# A nanobody against the helical face of a DUF3253 protein

A surface built largely of small nonpolar side chains gives a binder little to grip, and any polar group buried against it needs a partner to replace the water it loses. This site, on a DUF3253 domain-containing protein from Actinomycetota, posed that problem: alanine, valine and proline lay along its helices, with charged residues and loops nearby. All structures here were computed, and every effect on binding is a prediction rather than a measurement.

Target sequence: MQPVDTALEVAILELLAGRARDASICPSEAARHVGGETWRALMEPARMAARRLVERGEVQITQAGRVVDPSRAKGPIRVRRSRR

Starting nanobody (VHH): QVQLQESGGGLVQAGGSLRLSCAASGGTPGILLIGWFRQAPGKEREFVAASLYSTGFTYYADSVRGRFTISRDNAKNTVYLEMNSLKPEDTAVYYCAALVLRSSSSGGPTFEDFWGQGTQVTVSS

Backbone model:
């Protein structure tokens, strides 16, 4: 796994850990956390990082408040902690 | 360009401790993350621990959480991995890696990885 992949996964988990249990974030928040003003170059890597976290069971990806299959999602997504 | 030099590897008995160092030189502005990865024989390289430069947040692989600590000394441009309660399964070559943001006047910002040469950690039972 490459350093950029690690950075974005870490960022997603840290941002969620700092939020209410049921809160969600946009991948752009992770991209901005890691890349600052260059965040746009990190948007696709951030979406892929979220997908990897879904595969590991650590987060869920939602659209319009509904959990979706990451491989079929089109358009903007949100990321939240998996429910226990 | 960023150059990374690891040190501190060696042979240690199970339950023991080691501290790895990674000295960064050659253009540290632009580093977004420095972290540690490891590769055991016949296995893929795996993430161990990382420190985000922007915030100082640290993150650990589940297999090392609670046993390993990553820290950074900005004055020395050095990142450390303190490894405690070592197990035989921690045996691997440990690599320091940096993620660096690079500006391009013609193509916008890009990212580049830099890797050290690796240092061997062997944990005997």
């Amino acid at each position: 796994m490459q350093p950029v992949d690690t950075a974005l996964e870490v960022a997603i988990l840290e941002l969620l850990a700092g939020r209410a249990r049921d809160a969600s974030i946009c991948p752009s928040e992770a991209a901005r956390h890691v890349g600052g003003e260059t965040w746009r170059a990190l948007m696709e890597p951030a979406r892929m990082a979220a997908r990897r976290l879904v595969e590991r069971g650590e987060v869920q990806i939602t659209q319009a408040g509904r959990v979706v299959d990451p491989s079929r999602a089109k358009g903007p997504i949100r990321v939240r902690r998996s429910r226990r | 360009q960023v150059q990374l030099q690891e040190s501190g590897g060696g042979l240690v008995q199970a339950g023991g401790s080691l501290r790895l160092s990674c000295a960064a030189s050659g253009g540290t502005p632009g580093i977004l993350l420095i972290g540690w990865f490891r590769q055991a024989p016949g296995k893929e390289r795996e993430f161990v621990a990382a420190s985000l430069y922007s915030t100082g947040f640290t993150y650990y692989a589940d297999s090392v959480r609670g046993r390993f600590t990553i820290s950074r000394d900005n004055a020395k441009n050095t990142v450390y991995l303190e490894m405690n309660s070592l197990k035989p399964e921690d045996t691997a070559v440990y690599y320091c890696a940096a993620l660096v943001l690079r500006s391009s006047s013609s193509g916008g910002p890009t990212f580049e990885d830099f890797w050290g040469q690796g240092t061997q950690v062997t944990v005997s039972s």

Residues are numbered sequentially along each chain, without an antibody numbering scheme. In each round a script made one or two substitutions in the parent, the best design up to that point.

## CDR2 and CDR1 along the helices

Round 1 made Y59→W in CDR2, which was expected to hurt binding. The tyrosine had rested against target V10 and L13, but with tryptophan the binder could not be placed with confidence. The larger indole may have been hard to fit against the helix.

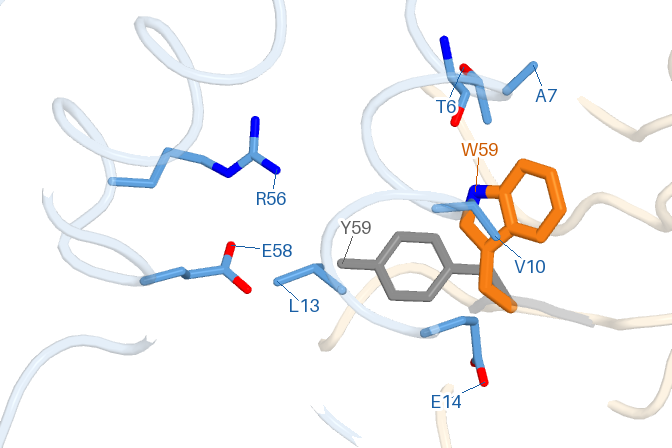
Y59→W laid onto the parent's pose near target V10, L13 and E14, with the old side chain gray, the new one orange and target residues blue. Dashes in these pictures mark polar contacts in a single prediction; the text follows the consensus of the predictions, so the two can differ.

T55→V, also in CDR2, was expected to hurt in round 2. The threonine had touched target H33, and the variant had no reliable pose. Valine is nearly the same size, so the missing hydroxyl may have mattered for solvation or loop shape, though the contacts did not show how.

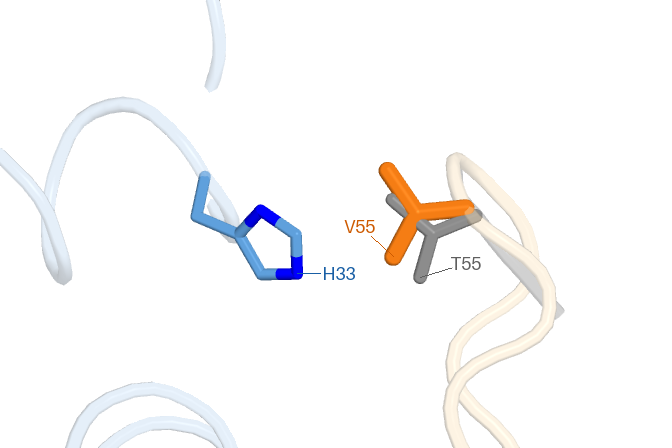
T55→V laid onto the parent's pose beside target H33.

Round 3 tried L33→W in CDR1, and this too was expected to hurt. The leucine had sat against target P3, T6 and A7, whereas the tryptophan variant's position was uncertain. A fused ring system perhaps needed more room than this patch offered.

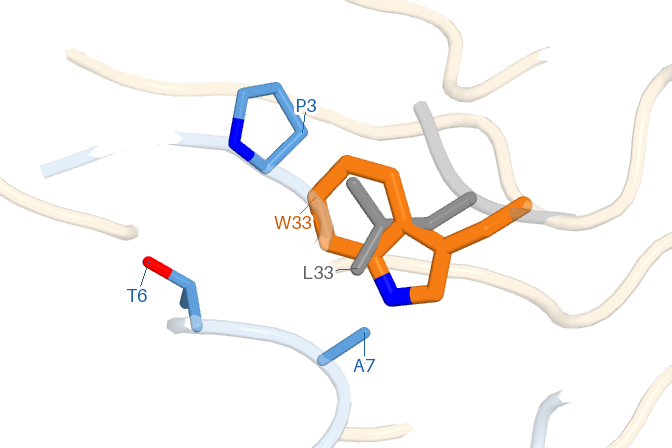
Binder L33→W with target P3, T6 and A7.

## CDR3 at the target's N-terminus

In round 4, D113→N in CDR3 was expected to help, and the variant became the parent. The aspartate had touched only target P3. Asparagine lay against Q2, P3 and V4 and hydrogen-bonded to the backbone of V4, suggesting that a neutral amide suited the start of this helix better than a carboxylate. Binder W115 also gained packing and a hydrogen bond with target Q2, and binder L52 reached target A11, while binder F37 lost touch with P3.

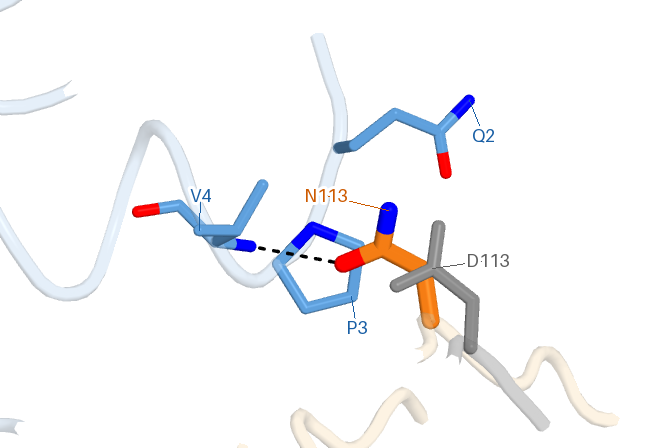
D113→N with target Q2, P3 and V4.

Round 5 changed the same position again with N113→I, which was expected to hurt badly. No dependable pose remained in place of the asparagine's contacts with target Q2, P3 and V4. Isoleucine's side chain cannot hydrogen-bond, so it may have left the V4 backbone covered but without a partner. N113 stayed.

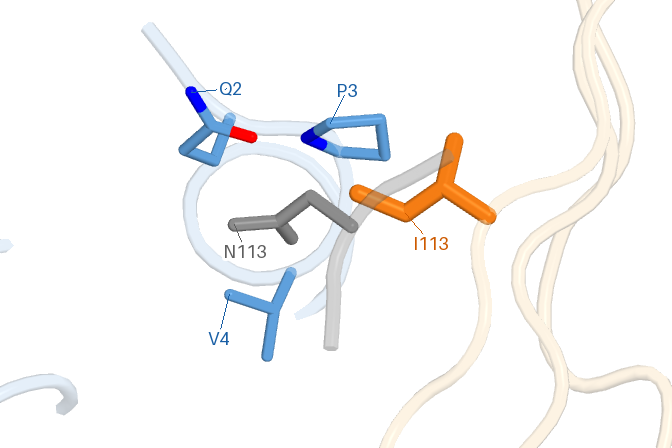
N113→I with target Q2, P3 and V4.

## Around target V10, E14 and H33

Round 6 combined L33→F in CDR1 with F57→K in CDR2, and the pair was expected to help greatly. Binder F33 kept the leucine's contacts with target T6 and A7 but gave up P3. At position 57, a phenylalanine lying on target V10 and E14 gave way to a lysine that formed a salt bridge with E14, a natural pairing for an acidic residue. Binder L52 left target A7, V10 and A11 and gained V34, and binder Y59 picked up E14. Both substitutions were carried forward, and neither could be credited alone.

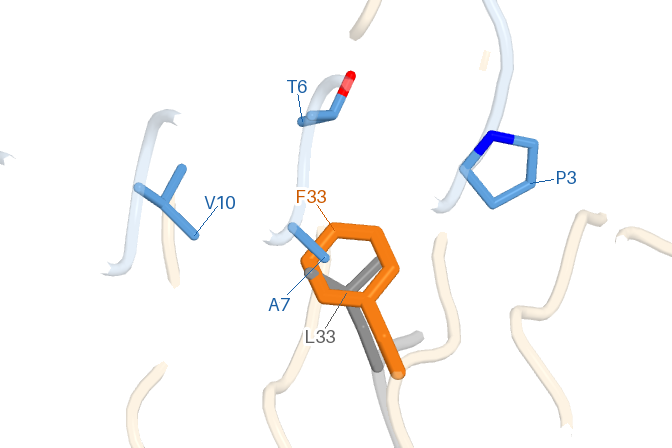
Binder L33→F with target P3, T6, A7 and V10.

F33→V and L52→R, made together in round 7, were expected to hurt severely. Valine reached target A7 but no longer T6. The CDR2 arginine retained the leucine's contacts with target H33 and V34 and added a hydrogen bond to the H33 backbone. Thinner packing at position 33, or a charge beside nonpolar V34, could have outweighed that bond.

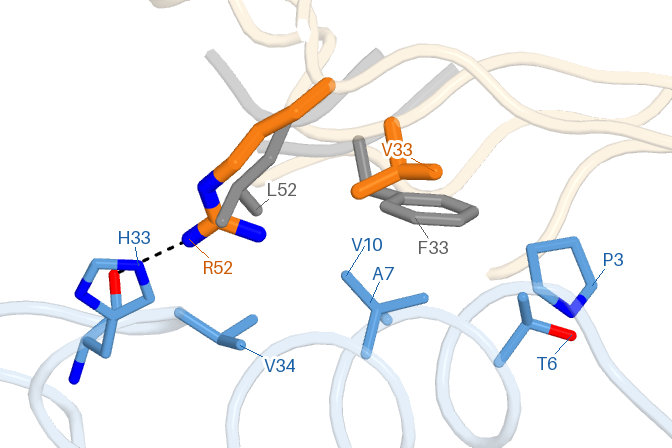
Binder L52→R and F33→V with target T6, A7, H33 and V34.

Round 8 introduced G30→I in CDR1 and was expected to make little difference. Neither residue made a lasting contact with the target, so the added hydrocarbon apparently had nothing to cover. The parent was kept.

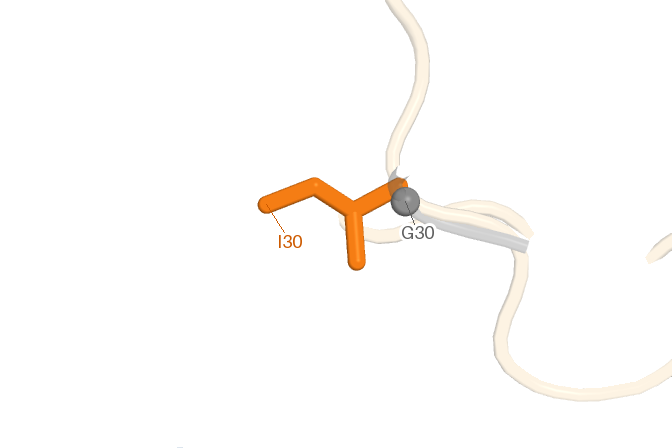
G30→I, with no target residue close enough to be drawn.

For round 9, Y59→M came with F114→H in CDR3, and predicted binding was about unchanged. The tyrosine had lain on target V10 and E14 and hydrogen-bonded to E14. Flexible methionine lacked that bond but spread over target A7, V10, A11, E14 and H33, while position 114 only grazed target P3 before and after. Binder S54 gained a hydrogen bond to the target V34 backbone, but the K57 salt bridge disappeared and other packing was rearranged. Gains and losses may have cancelled, and neither substitution was kept.

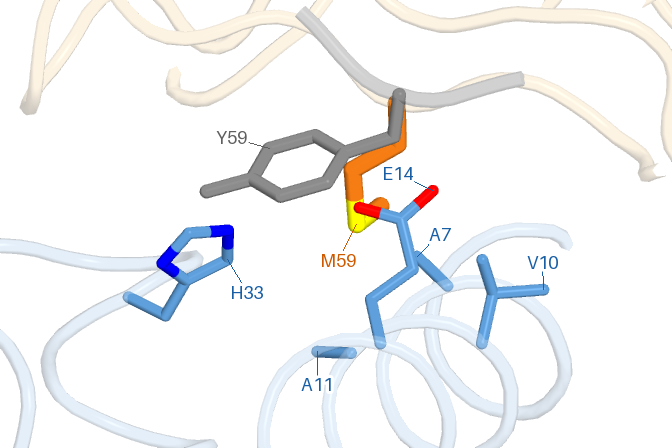
Y59→M with target A7, V10, A11, E14 and H33, the old binder laid onto the new pose.

Round 10 paired Y59→R with N113→S, a combination expected to hurt heavily. Both original residues had made hydrogen bonds, to target E14 and the V4 backbone respectively, and the variant could not be positioned reliably. Arginine might have been too polar beside target V10, or serine too short to replace the amide, but the effects could not be separated.

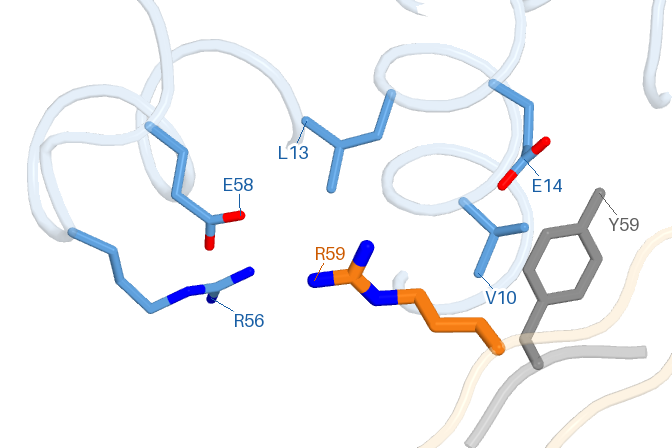
Y59→R with target V10, L13 and E14.

L32→A in CDR1 was expected to be roughly neutral in round 11 and was not adopted. The leucine had only brushed target V34 and G35, and alanine still brushed V34, so little was lost locally. Binder F111 traded target V4 and P45 for G35 and T38. The K57 salt bridge vanished again without a predicted penalty, suggesting that it was not essential.

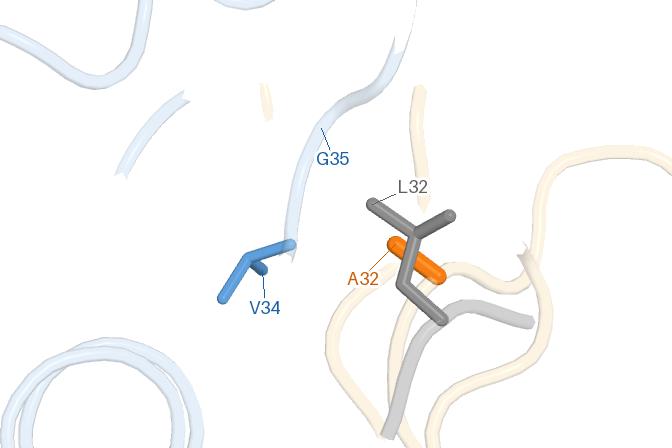
Binder L32→A with target V34 and G35.

## CDR3 packing and the CDR2 edge

Round 12 made L99→I in CDR3, which was expected to hurt greatly. Leucine had touched target V4, and isoleucine touched both P3 and V4. Elsewhere, binder F33 lost target T6, and the salt bridge to target E14 passed from binder K57 to R65. Branching closer to the backbone may have disturbed the fit, but these contacts did not explain so large an effect.

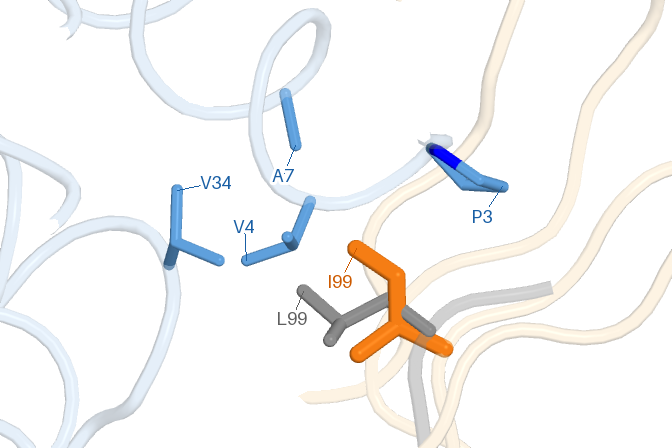
L99→I with target P3, V4, A7 and V34.

In round 13, Y59→Q together with P109→F in CDR3 was expected to hurt. Glutamine kept target V10 and hydrogen-bonded to the A7 backbone but lost E14, while phenylalanine met target A41 instead of the proline's partner, T38. The whole pose shifted. Binder L32, S54 and T55 found new contacts, but F33 left target T6, L52 left target V34, and the K57 salt bridge broke. Either substitution could have caused the movement.

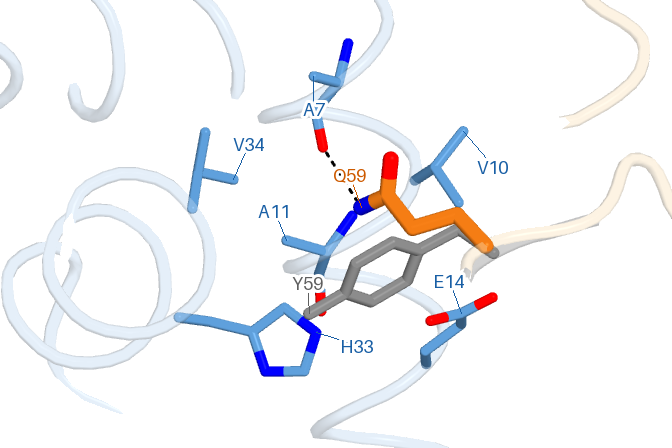
Y59→Q with target A7, V10 and E14, the old binder laid onto the new pose.

Round 14 tested Y59→F alone, and it was expected neither to help nor to hurt appreciably. The ring still rested on target V10 and E14, though the hydrogen bond to E14 was gone. Packing therefore seemed to matter more than the hydroxyl, in keeping with the tolerated methionine in round 9. The parent retained tyrosine.

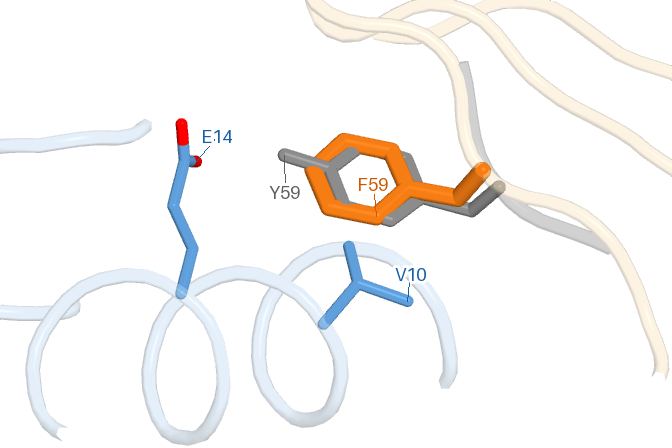
Y59→F with target V10 and E14.

S54→R in CDR2 was expected to help in round 15, and it was carried forward. Serine had hydrogen-bonded to the backbone of target H33. Arginine kept that interaction, extended it to the backbone of target R32, and lay against H33. Carbonyls at the end of a helix often lack partners, so a long, positively charged donor plausibly suited this spot.

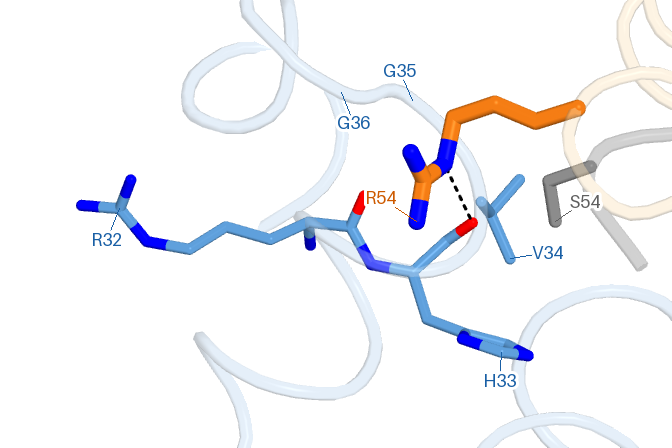
S54→R with target R32, H33, V34 and G35.

Round 16 brought F111→P in CDR3, with little expected effect on binding, and the parent stood. Phenylalanine had covered target V4, A41, L42 and P45, whereas proline scarcely reached A41 and L42. Meanwhile binder L32 settled against target V34, and binder F33 and L99 against target P3. Those gains, or a stiffer loop, may have offset the missing ring.

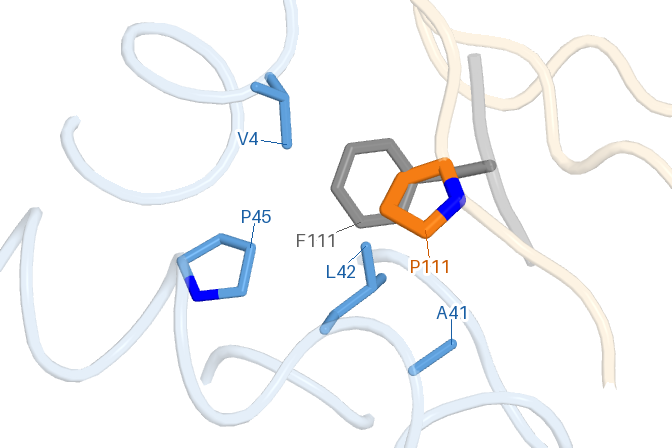
F111→P with target V4, A41, L42 and P45.

P109→L and N113→D were combined in round 17 and were expected to hurt badly. The proline had touched target T38 and the asparagine had bonded to the target V4 backbone, but the variant had no trustworthy pose. Restoring aspartate reversed the favorable change of round 4, and leucine may have loosened the loop. Since the starting design had a pose with D113, aspartate alone need not explain the result.

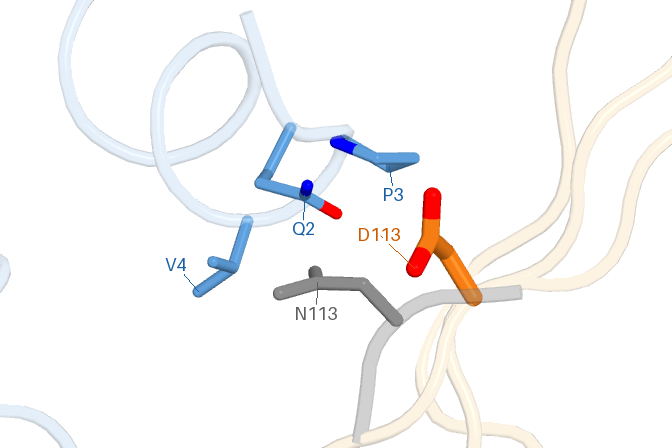
N113→D with target Q2, P3 and V4.

## What this surface wants from a binder

The best design was the one from round 15, carrying L33→F, S54→R, F57→K and D113→N. It was predicted to bind far better than the starting nanobody, and its interface was modelled with confidence.

Final sequence: QVQLQESGGGLVQAGGSLRLSCAASGGTPGILFIGWFRQAPGKEREFVAASLYRTGKTYYADSVRGRFTISRDNAKNTVYLEMNSLKPEDTAVYYCAALVLRSSSSGGPTFENFWGQGTQVTVSS

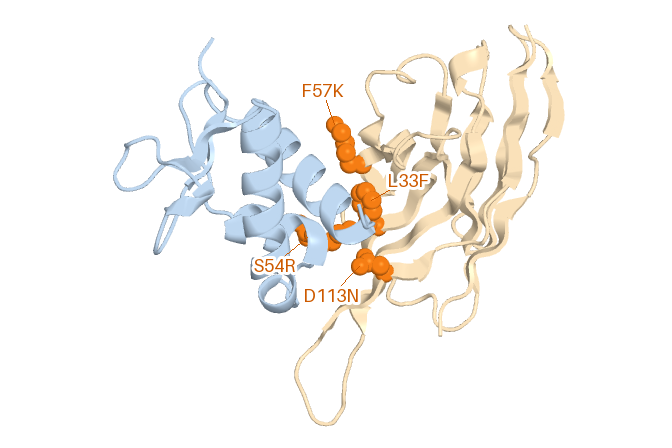
The whole final complex, with the target pale blue, the binder pale orange and the side chains that differ from the start as orange spheres.

The predictions favored nonpolar packing along the target's first helix. Binder F33 covered target T6, A7 and V10, framework F37 and F47 met T6, and A97 and L99 met P3 and V4. At position 59, tyrosine and phenylalanine served about equally against V10 and E14. Binder L52 lay on target H33 and V34, and L101 and P109 on target T38. Binder F111 spanned V4, A41, L42 and P45, although its ring appeared replaceable.

Around this packing, the predictions favored polar side chains able to reach the target's backbone: asparagine at 113 for V4, supported by W115 at Q2, and arginine at 54 for R32 and H33. Lysine at 57 sat beside target E14, but its benefit was seen only together with F33, and the final model showed packing there without a salt bridge.

The predictions argued against tryptophan at binder positions 33 and 59, valine at 55, and isoleucine at 99 or 113. Replacing L52 or P109, shrinking F33, and putting arginine or glutamine at 59 were disfavored only in pairs, so those warnings were less certain. The substitutions tried at 30, 32 and 114, which hardly met the target, offered no predicted gain.